User: How does this starting minibinder sit on the response regulatory domain of Bacillus subtilis Stage 0 sporulation protein A?

Binder: SRQRRIVKRMIQFWRREFEDFLRRHGGDDDDDDDDDEELRRRIRREIARFRASIDALQAMYDDLARND

Target: KVCVADDNRELVSLLSEYIEGQEDMEVIGVAYNGQECLSLFKEKDPDVLVLDIIMPHLDGLAVLERLRESDLKKQPNVIMLTAFGQEDVTKKAVDLGASYFILKPFDMENLVGHIRQVS

Predicted complex (target, then binder):
């Protein structure tokens, strides 16, 4: 069970379609900002959250921080998407305990491989 | 062929992102300022990495086309 959160709607669509093409995984929800992501997580309870660092309203760091502060029975494995020039934000995400990082642009097989590994 | 179309759309998406990246960072190389040399090396590495990622997607697309 996978949720995808990124404010780039085309990327979300492409990632969702690719992930749905894999026989061993399913996209159970998408979000286009951090607030939607938190609501989606509470409702859907995903195993893996693919989370962009930079999103409007509530960014990926804030989402990660909120998830770590929540007294949730199950914490998802979070794969963060980063980009060139976001090294400072990436360091903060490491401090917050993000599971994996993937630098954009990324190999889709690499992304799917990480999803399988943490599941 | 569904996967092939998705991979082709990914290639197009990342090529557009690459063009935007080049506009922001890699277009003008008549720089006489030596204090930017470290940044320029990082940008050149990122260009190579970006290109390699697109090439990997292209190879994936070609493999899918061969298996049809």
């Amino acid at each position: 069970k996978v949720c995808v959160a990124d404010d780039n709607r085309e990327l979300v669509s492409l990632l969702s379609e690719y992930i749905e093409g894999q026989e061993d995984m399913e996209v159970i929800g998408v979000a286009y900002n951090g607030q939607e992501c938190l609501s989606l997580f509470k409702e859907k309870d995903p195993d893996v959250l693919v989370l962009d660092i930079i999103m409007p309203h509530l960014d990926g760091l804030a989402v990660l921080e909120r998830l770590r502060e929540s007294d949730l029975k199950k914490q998802p494995n979070v794969i963060m998407l980063t980009a060139f020039g976001q090294e400072d934000v990436t360091k903060k995400a490491v401090d917050l305990g993000a599971s994996y990082f993937i630098l954009k642009p990324f190999d889709m097989e690499n992304l799917v491989g990480h999803i399988r590994q943490v599941s | 062929s569904r996967q092939r179309r998705i991979v082709k759309r990914m290639i197009q998406f990342w090529r557009r992102e690459f063009e935007d990246f080049l506009r922001r960072h890699g277009g003008d190389d008549d720089d006489d300022d030596d204090d930017d040399e470290e940044l320029r090396r990082r940008i050149r590495r990122e260009i190579a990495r970006f290109r390699a990622s697109i090439d990997a997607l292209q190879a994936m697309y070609d493999d899918l086309a061969r298996n049809d």

Reply: Its first helix lies along target Glu10, Leu14, Glu17 and Tyr18, and both helices reach the target loops carrying Phe84 and Pro105. Every structure and outcome here is a computed view of the interface, not an experimental measurement.

User: What do the binder substitutions p.Glu46Gln and p.Met60Glu do?

Reply: Glu46 touches target Phe84, and Met60 target Tyr18 and Glu109. The modelled interface improves, making this the template, the design subsequent edits build on. Gln46 adds a hydrogen bond to the target's Lys104 backbone, which may outweigh placing Glu60 near the similarly charged Glu109.

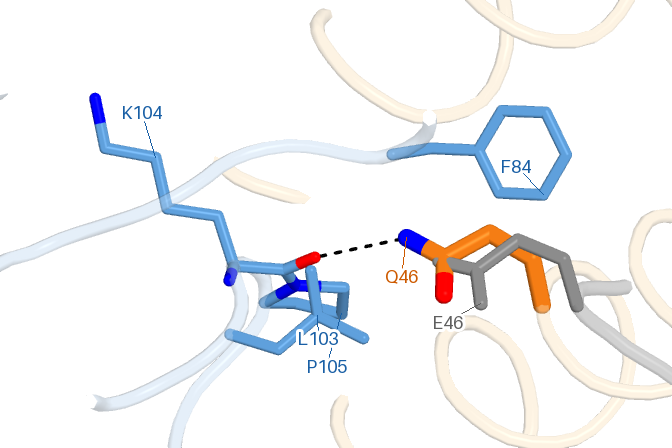
p.Glu46Gln, old side chain gray and new orange, with target Phe84 and Lys104 in blue. Throughout, dashed lines are the polar contacts of just the one model drawn; the discussion ignores those that don't recur across predictions.

User: What about p.Met10Val, p.Asp28Pro, p.Arg49Leu and p.Ser53Thr?

Reply: Met10 touches target Leu14, Tyr18 and Met108; Asp28 has no steady partner. Arg49 hydrogen-bonds to the target backbone at Leu103 and Pro105, Ser53 at Pro105. This design ranks higher and becomes the template. Val10 keeps Leu14 and Met108, Leu49 rests against Leu103 and Pro105, and Thr53 keeps its bond while reaching target Phe106 and Asp107. Binder Trp14 gains a hydrogen bond to Phe106's backbone. A snugger fit along this loop may explain the combined gain.

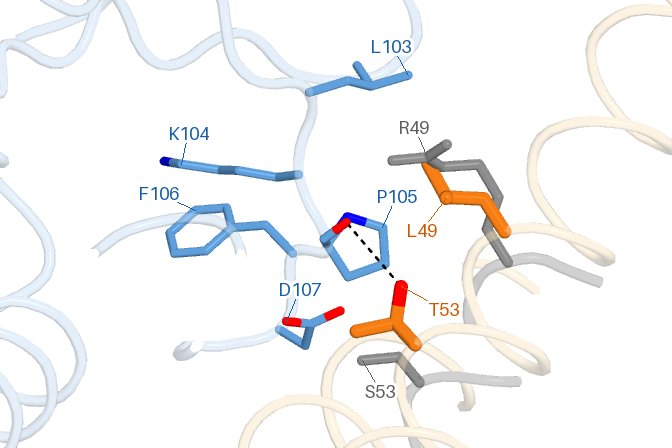
p.Ser53Thr and p.Arg49Leu beside target Leu103 through Asp107.

User: And p.Phe13Ser, p.Phe21Ile, p.Ala56Asn and p.Leu57Met?

Reply: Phe13 covers target Asn8, Glu10, Leu11 and Leu14, and Phe21 meets target Phe84. Leu57 touches target Asp107, which Ala56 grazes. The variant scores far below the template and cannot be placed reliably. Losing Phe13's broad aromatic surface is a plausible cause, though not isolated.

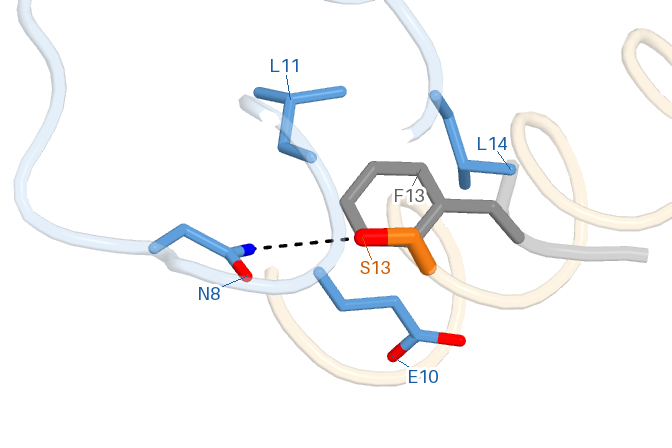
p.Phe13Ser with target Asn8, Glu10, Leu11 and Leu14.

User: How do p.Gln3Trp, p.Ile6Lys, p.Trp14Val and p.Leu49Phe fare?

Reply: Gln3 and Ile6 share target Tyr18, with Ile6 also against Glu17; Trp14 and Leu49 cover target Leu103 through Phe106. The modelled interface deteriorates sharply, leaving the pose uncertain. Valine probably cannot replace tryptophan's packing and hydrogen bond, but any of these substitutions could contribute.

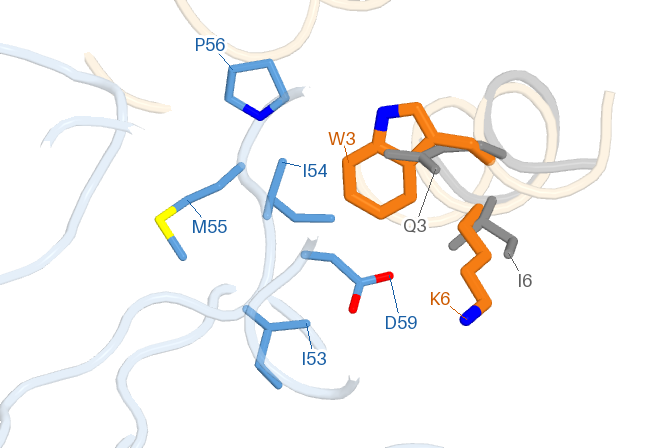
p.Gln3Trp and p.Ile6Lys, with the old binder laid onto the new pose, near target Ile53, Met55 and Asp59.

User: What happens with p.Gln3Trp, p.Val10Tyr, p.Trp14Phe and p.Thr53Tyr?

Reply: Gln3 meets target Tyr18, and Val10 target Leu14 and Met108; Trp14 and Thr53 bond to the target's Phe106 and Pro105 backbone. This round ranks far lower, with no dependable pose. Phenylalanine lacks tryptophan's hydrogen-bond donor, and the tyrosines may crowd the interface.

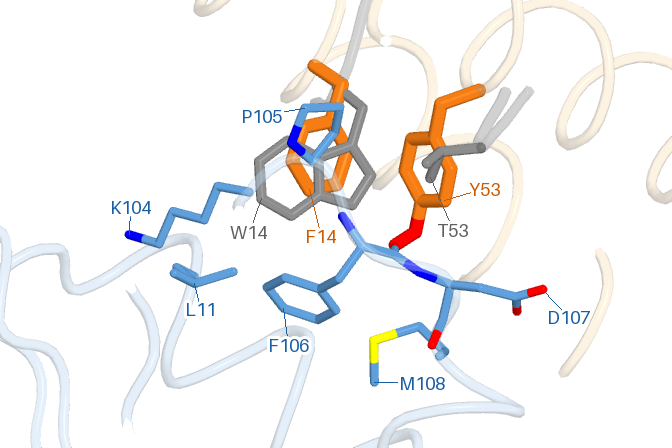
p.Thr53Tyr and p.Trp14Phe with target Leu11 and Lys104 through Met108.

User: And p.Val7Phe with p.Phe21Tyr?

Reply: Val7 touches target Tyr18, and Phe21 target Phe84. The modelled interaction gets weaker. Phe7 only brushes target Asp107, Tyr21 has no steady partner, and binder Gln3 and Val10 lose target Tyr18 and Leu14, respectively. Despite new contacts around Phe84, the added bulk seems to displace the first helix.

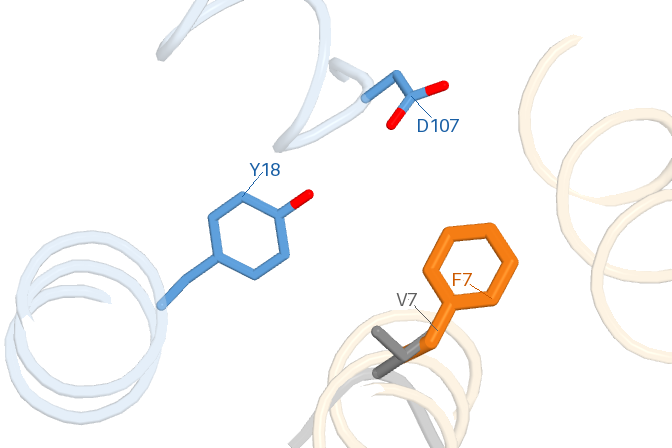
p.Val7Phe with target Tyr18 and Asp107.

User: What about p.Arg15Gln and p.Asp29Ala?

Reply: Neither original residue has a lasting target contact. The ranking is essentially unchanged, so the template stays. Neither replacement engages the target, which probably explains the tolerance.

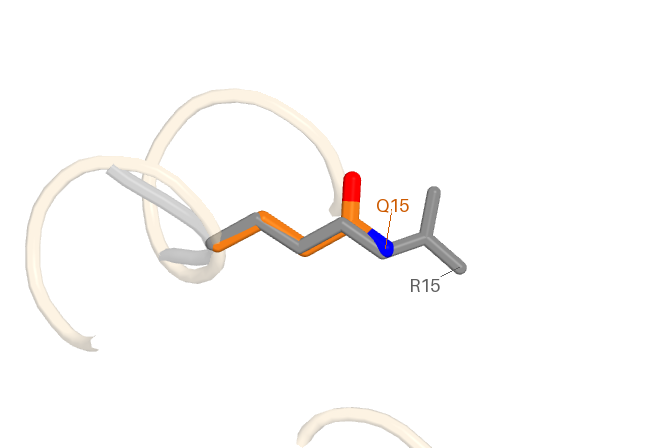
p.Arg15Gln, with no target residue close enough to draw.

User: What comes of p.Val10Trp, p.Trp14Tyr, p.His25Trp and p.Gln46Phe?

Reply: Val10 meets target Leu14 and Met108, and His25 and Gln46 target Phe84; Trp14 and Gln46 bond to the target's Phe106 and Lys104 backbone. The design scores below the template. Trp10 and Phe46 pack more widely and Tyr14 keeps the Phe106 bond, but the Lys104 bond disappears, and binder Gln3, Ile6 and Val7 all leave target Tyr18. Larger rings may lever that end of the helix away.

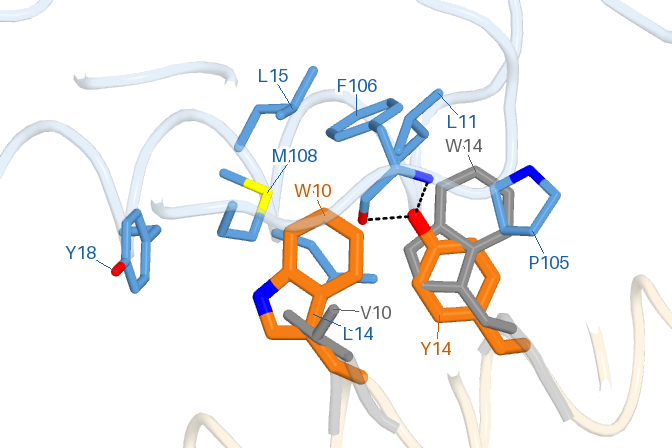
p.Val10Trp and p.Trp14Tyr with target Leu14, Tyr18, Pro105 and Phe106.

User: And p.Arg2Tyr with p.Arg9Lys?

Reply: Arg2 skims target Glu17; Arg9 forms a salt bridge with it and leans on target Leu14. The result is about level, and the template stands. Tyr2 remains peripheral, while Lys9 keeps Leu14 without the bridge, suggesting that this charge pair is dispensable.

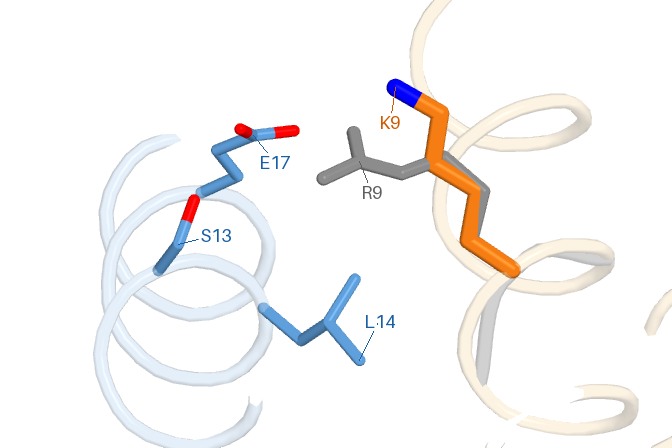
p.Arg9Lys with target Ser13, Leu14 and Glu17.

User: How about p.Ile6Thr, p.His25Tyr, p.Asp63Arg and p.Ala65Val?

Reply: Ile6 touches target Glu17 and Tyr18, and His25 target Phe84; Asp63 and Ala65 lack steady partners. The modelled interaction gets stronger, giving a new template. Thr6 retains its packing and hydrogen-bonds to Glu17, Tyr25 stays on Phe84, and Val65 remains free. Arg63 forms a salt bridge with target Glu109. Better pairing with these acidic side chains probably helps.

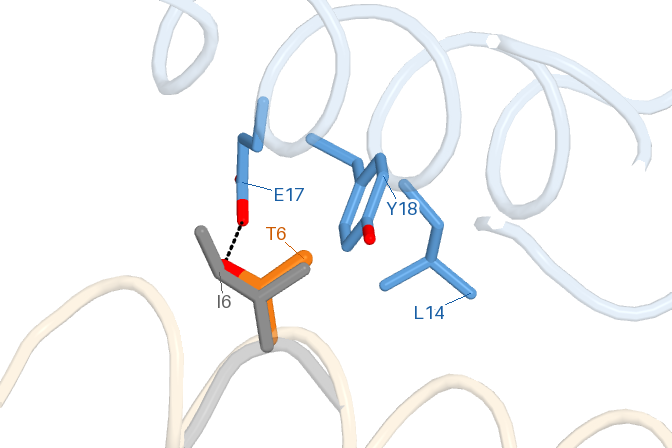
p.Ile6Thr with target Leu14, Glu17 and Tyr18.

User: What do p.Gln3Met, p.Thr6Val, p.Leu22Lys and p.Leu49Asn do?

Reply: Gln3 meets target Tyr18, Thr6 bonds to target Glu17, Leu22 has no steady contact, and Leu49 covers target Leu103 and Pro105. This round roughly ties and is not carried forward. Met3 keeps Tyr18, Val6 loses the bond, and Asn49 merely grazes the loop. A new salt bridge from binder Arg42 to target Glu87 may compensate.

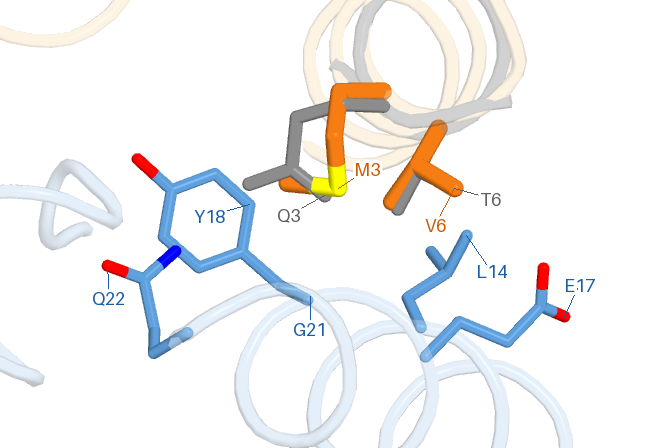
p.Thr6Val and p.Gln3Met with target Glu17 and Tyr18.

User: And p.Gln3His, p.Thr6Lys, p.Arg9Asn and p.Arg63Lys?

Reply: Gln3 touches target Tyr18, Thr6 and Arg9 pair with target Glu17, and Arg63 with target Glu109. The variant ranks far lower. Its pose is too uncertain for contacts to explain why. Lys6 also features in an earlier steep drop, but never alone.

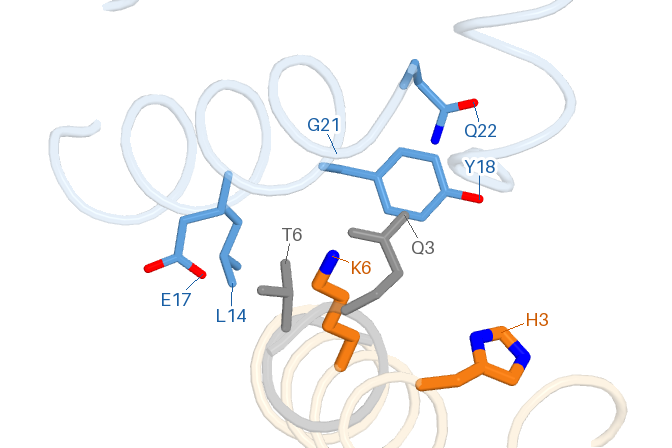
p.Thr6Lys and p.Gln3His with target Glu17 and Tyr18.

User: What about p.Arg16Lys, p.Phe21Trp, p.Leu49Trp and p.Thr53Glu?

Reply: Arg16 pairs with target Glu10, Phe21 meets target Phe84, and Leu49 and Thr53 sit against the target's Pro105 loop. The modelled interface deteriorates greatly, and no trustworthy placement emerges. Glu53 might repel target Asp107, and the tryptophans might not fit.

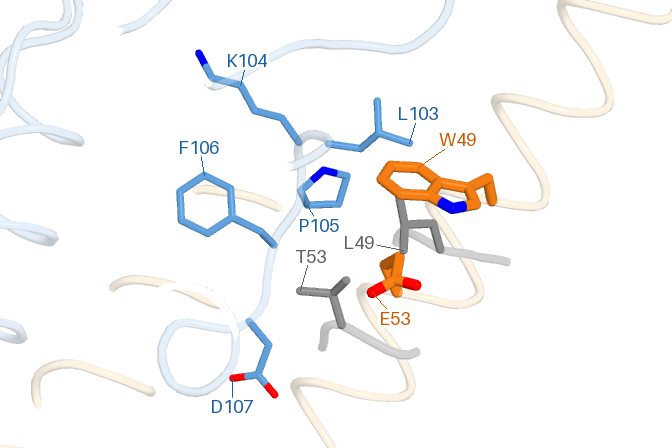
p.Leu49Trp and p.Thr53Glu beside target Leu103 through Asp107.

User: And p.Tyr25His, p.Gln46Glu, p.Leu49Asn and p.Arg63Glu?

Reply: Tyr25 and Gln46 touch target Phe84, Gln46 also bonds to target Lys104, Leu49 covers target Leu103 and Pro105, and Arg63 pairs with target Glu109. The design scores below the template. His25 and Glu46 keep Phe84, but the backbone bond goes, Asn49 makes only faint contact, and Glu63 brings like charge near Glu109. These costs probably add up.

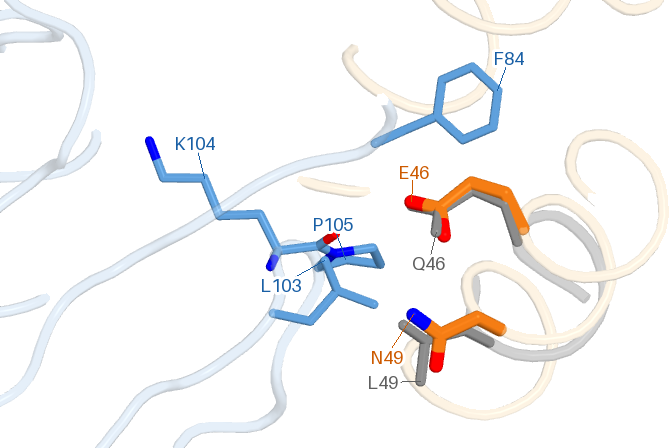
p.Gln46Glu and p.Leu49Asn with target Phe84 and Leu103 through Pro105.

User: Which design ranks highest overall?

Reply: The template from round ten, which also carries the substitutions of rounds one and two. It ranks far above the start, with moderate confidence in its predicted interface.

Sequence: SRQRRTVKRVIQFWRREFEDFLRRYGGPDDDDDDDDEELRRRIRRQIALFRATIDALQAEYDRLVRND

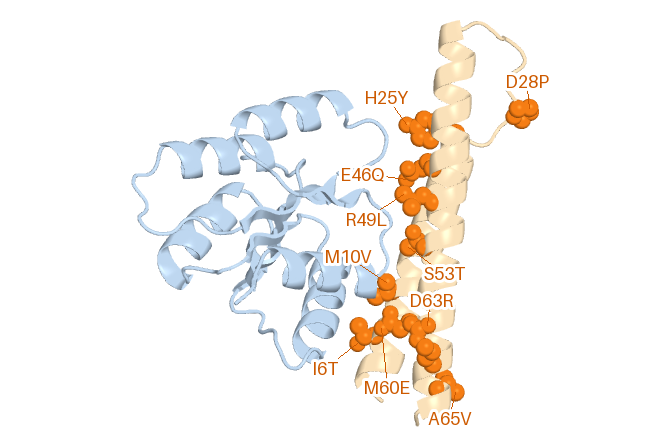
The final complex, target pale blue and binder pale orange, with side chains that differ from the start as orange spheres.

User: What does this target want from a binder?

Reply: Substitutions come in groups here, so individual roles are inferred. Along the target helix bearing Leu14 and Tyr18, the predictions favor an aromatic binder Phe13 and compact side chains at binder positions 6, 7 and 10. At the target's Pro105 loop, they favor donors to its backbone, namely binder Trp14, Gln46 and Thr53, with nonpolar packing from Leu49 and Phe50. Binder rings at 21 and 25 suit target Phe84, while binder Arg16, Thr6 and Arg63 complement target Glu10, Glu17 and Glu109, respectively.

On the binder, the predictions disfavor combinations that shrink Phe13 or Trp14, put large rings at 7, 10, 49 or 53, introduce lysine at 6, or place acids at 46, 53 or 63.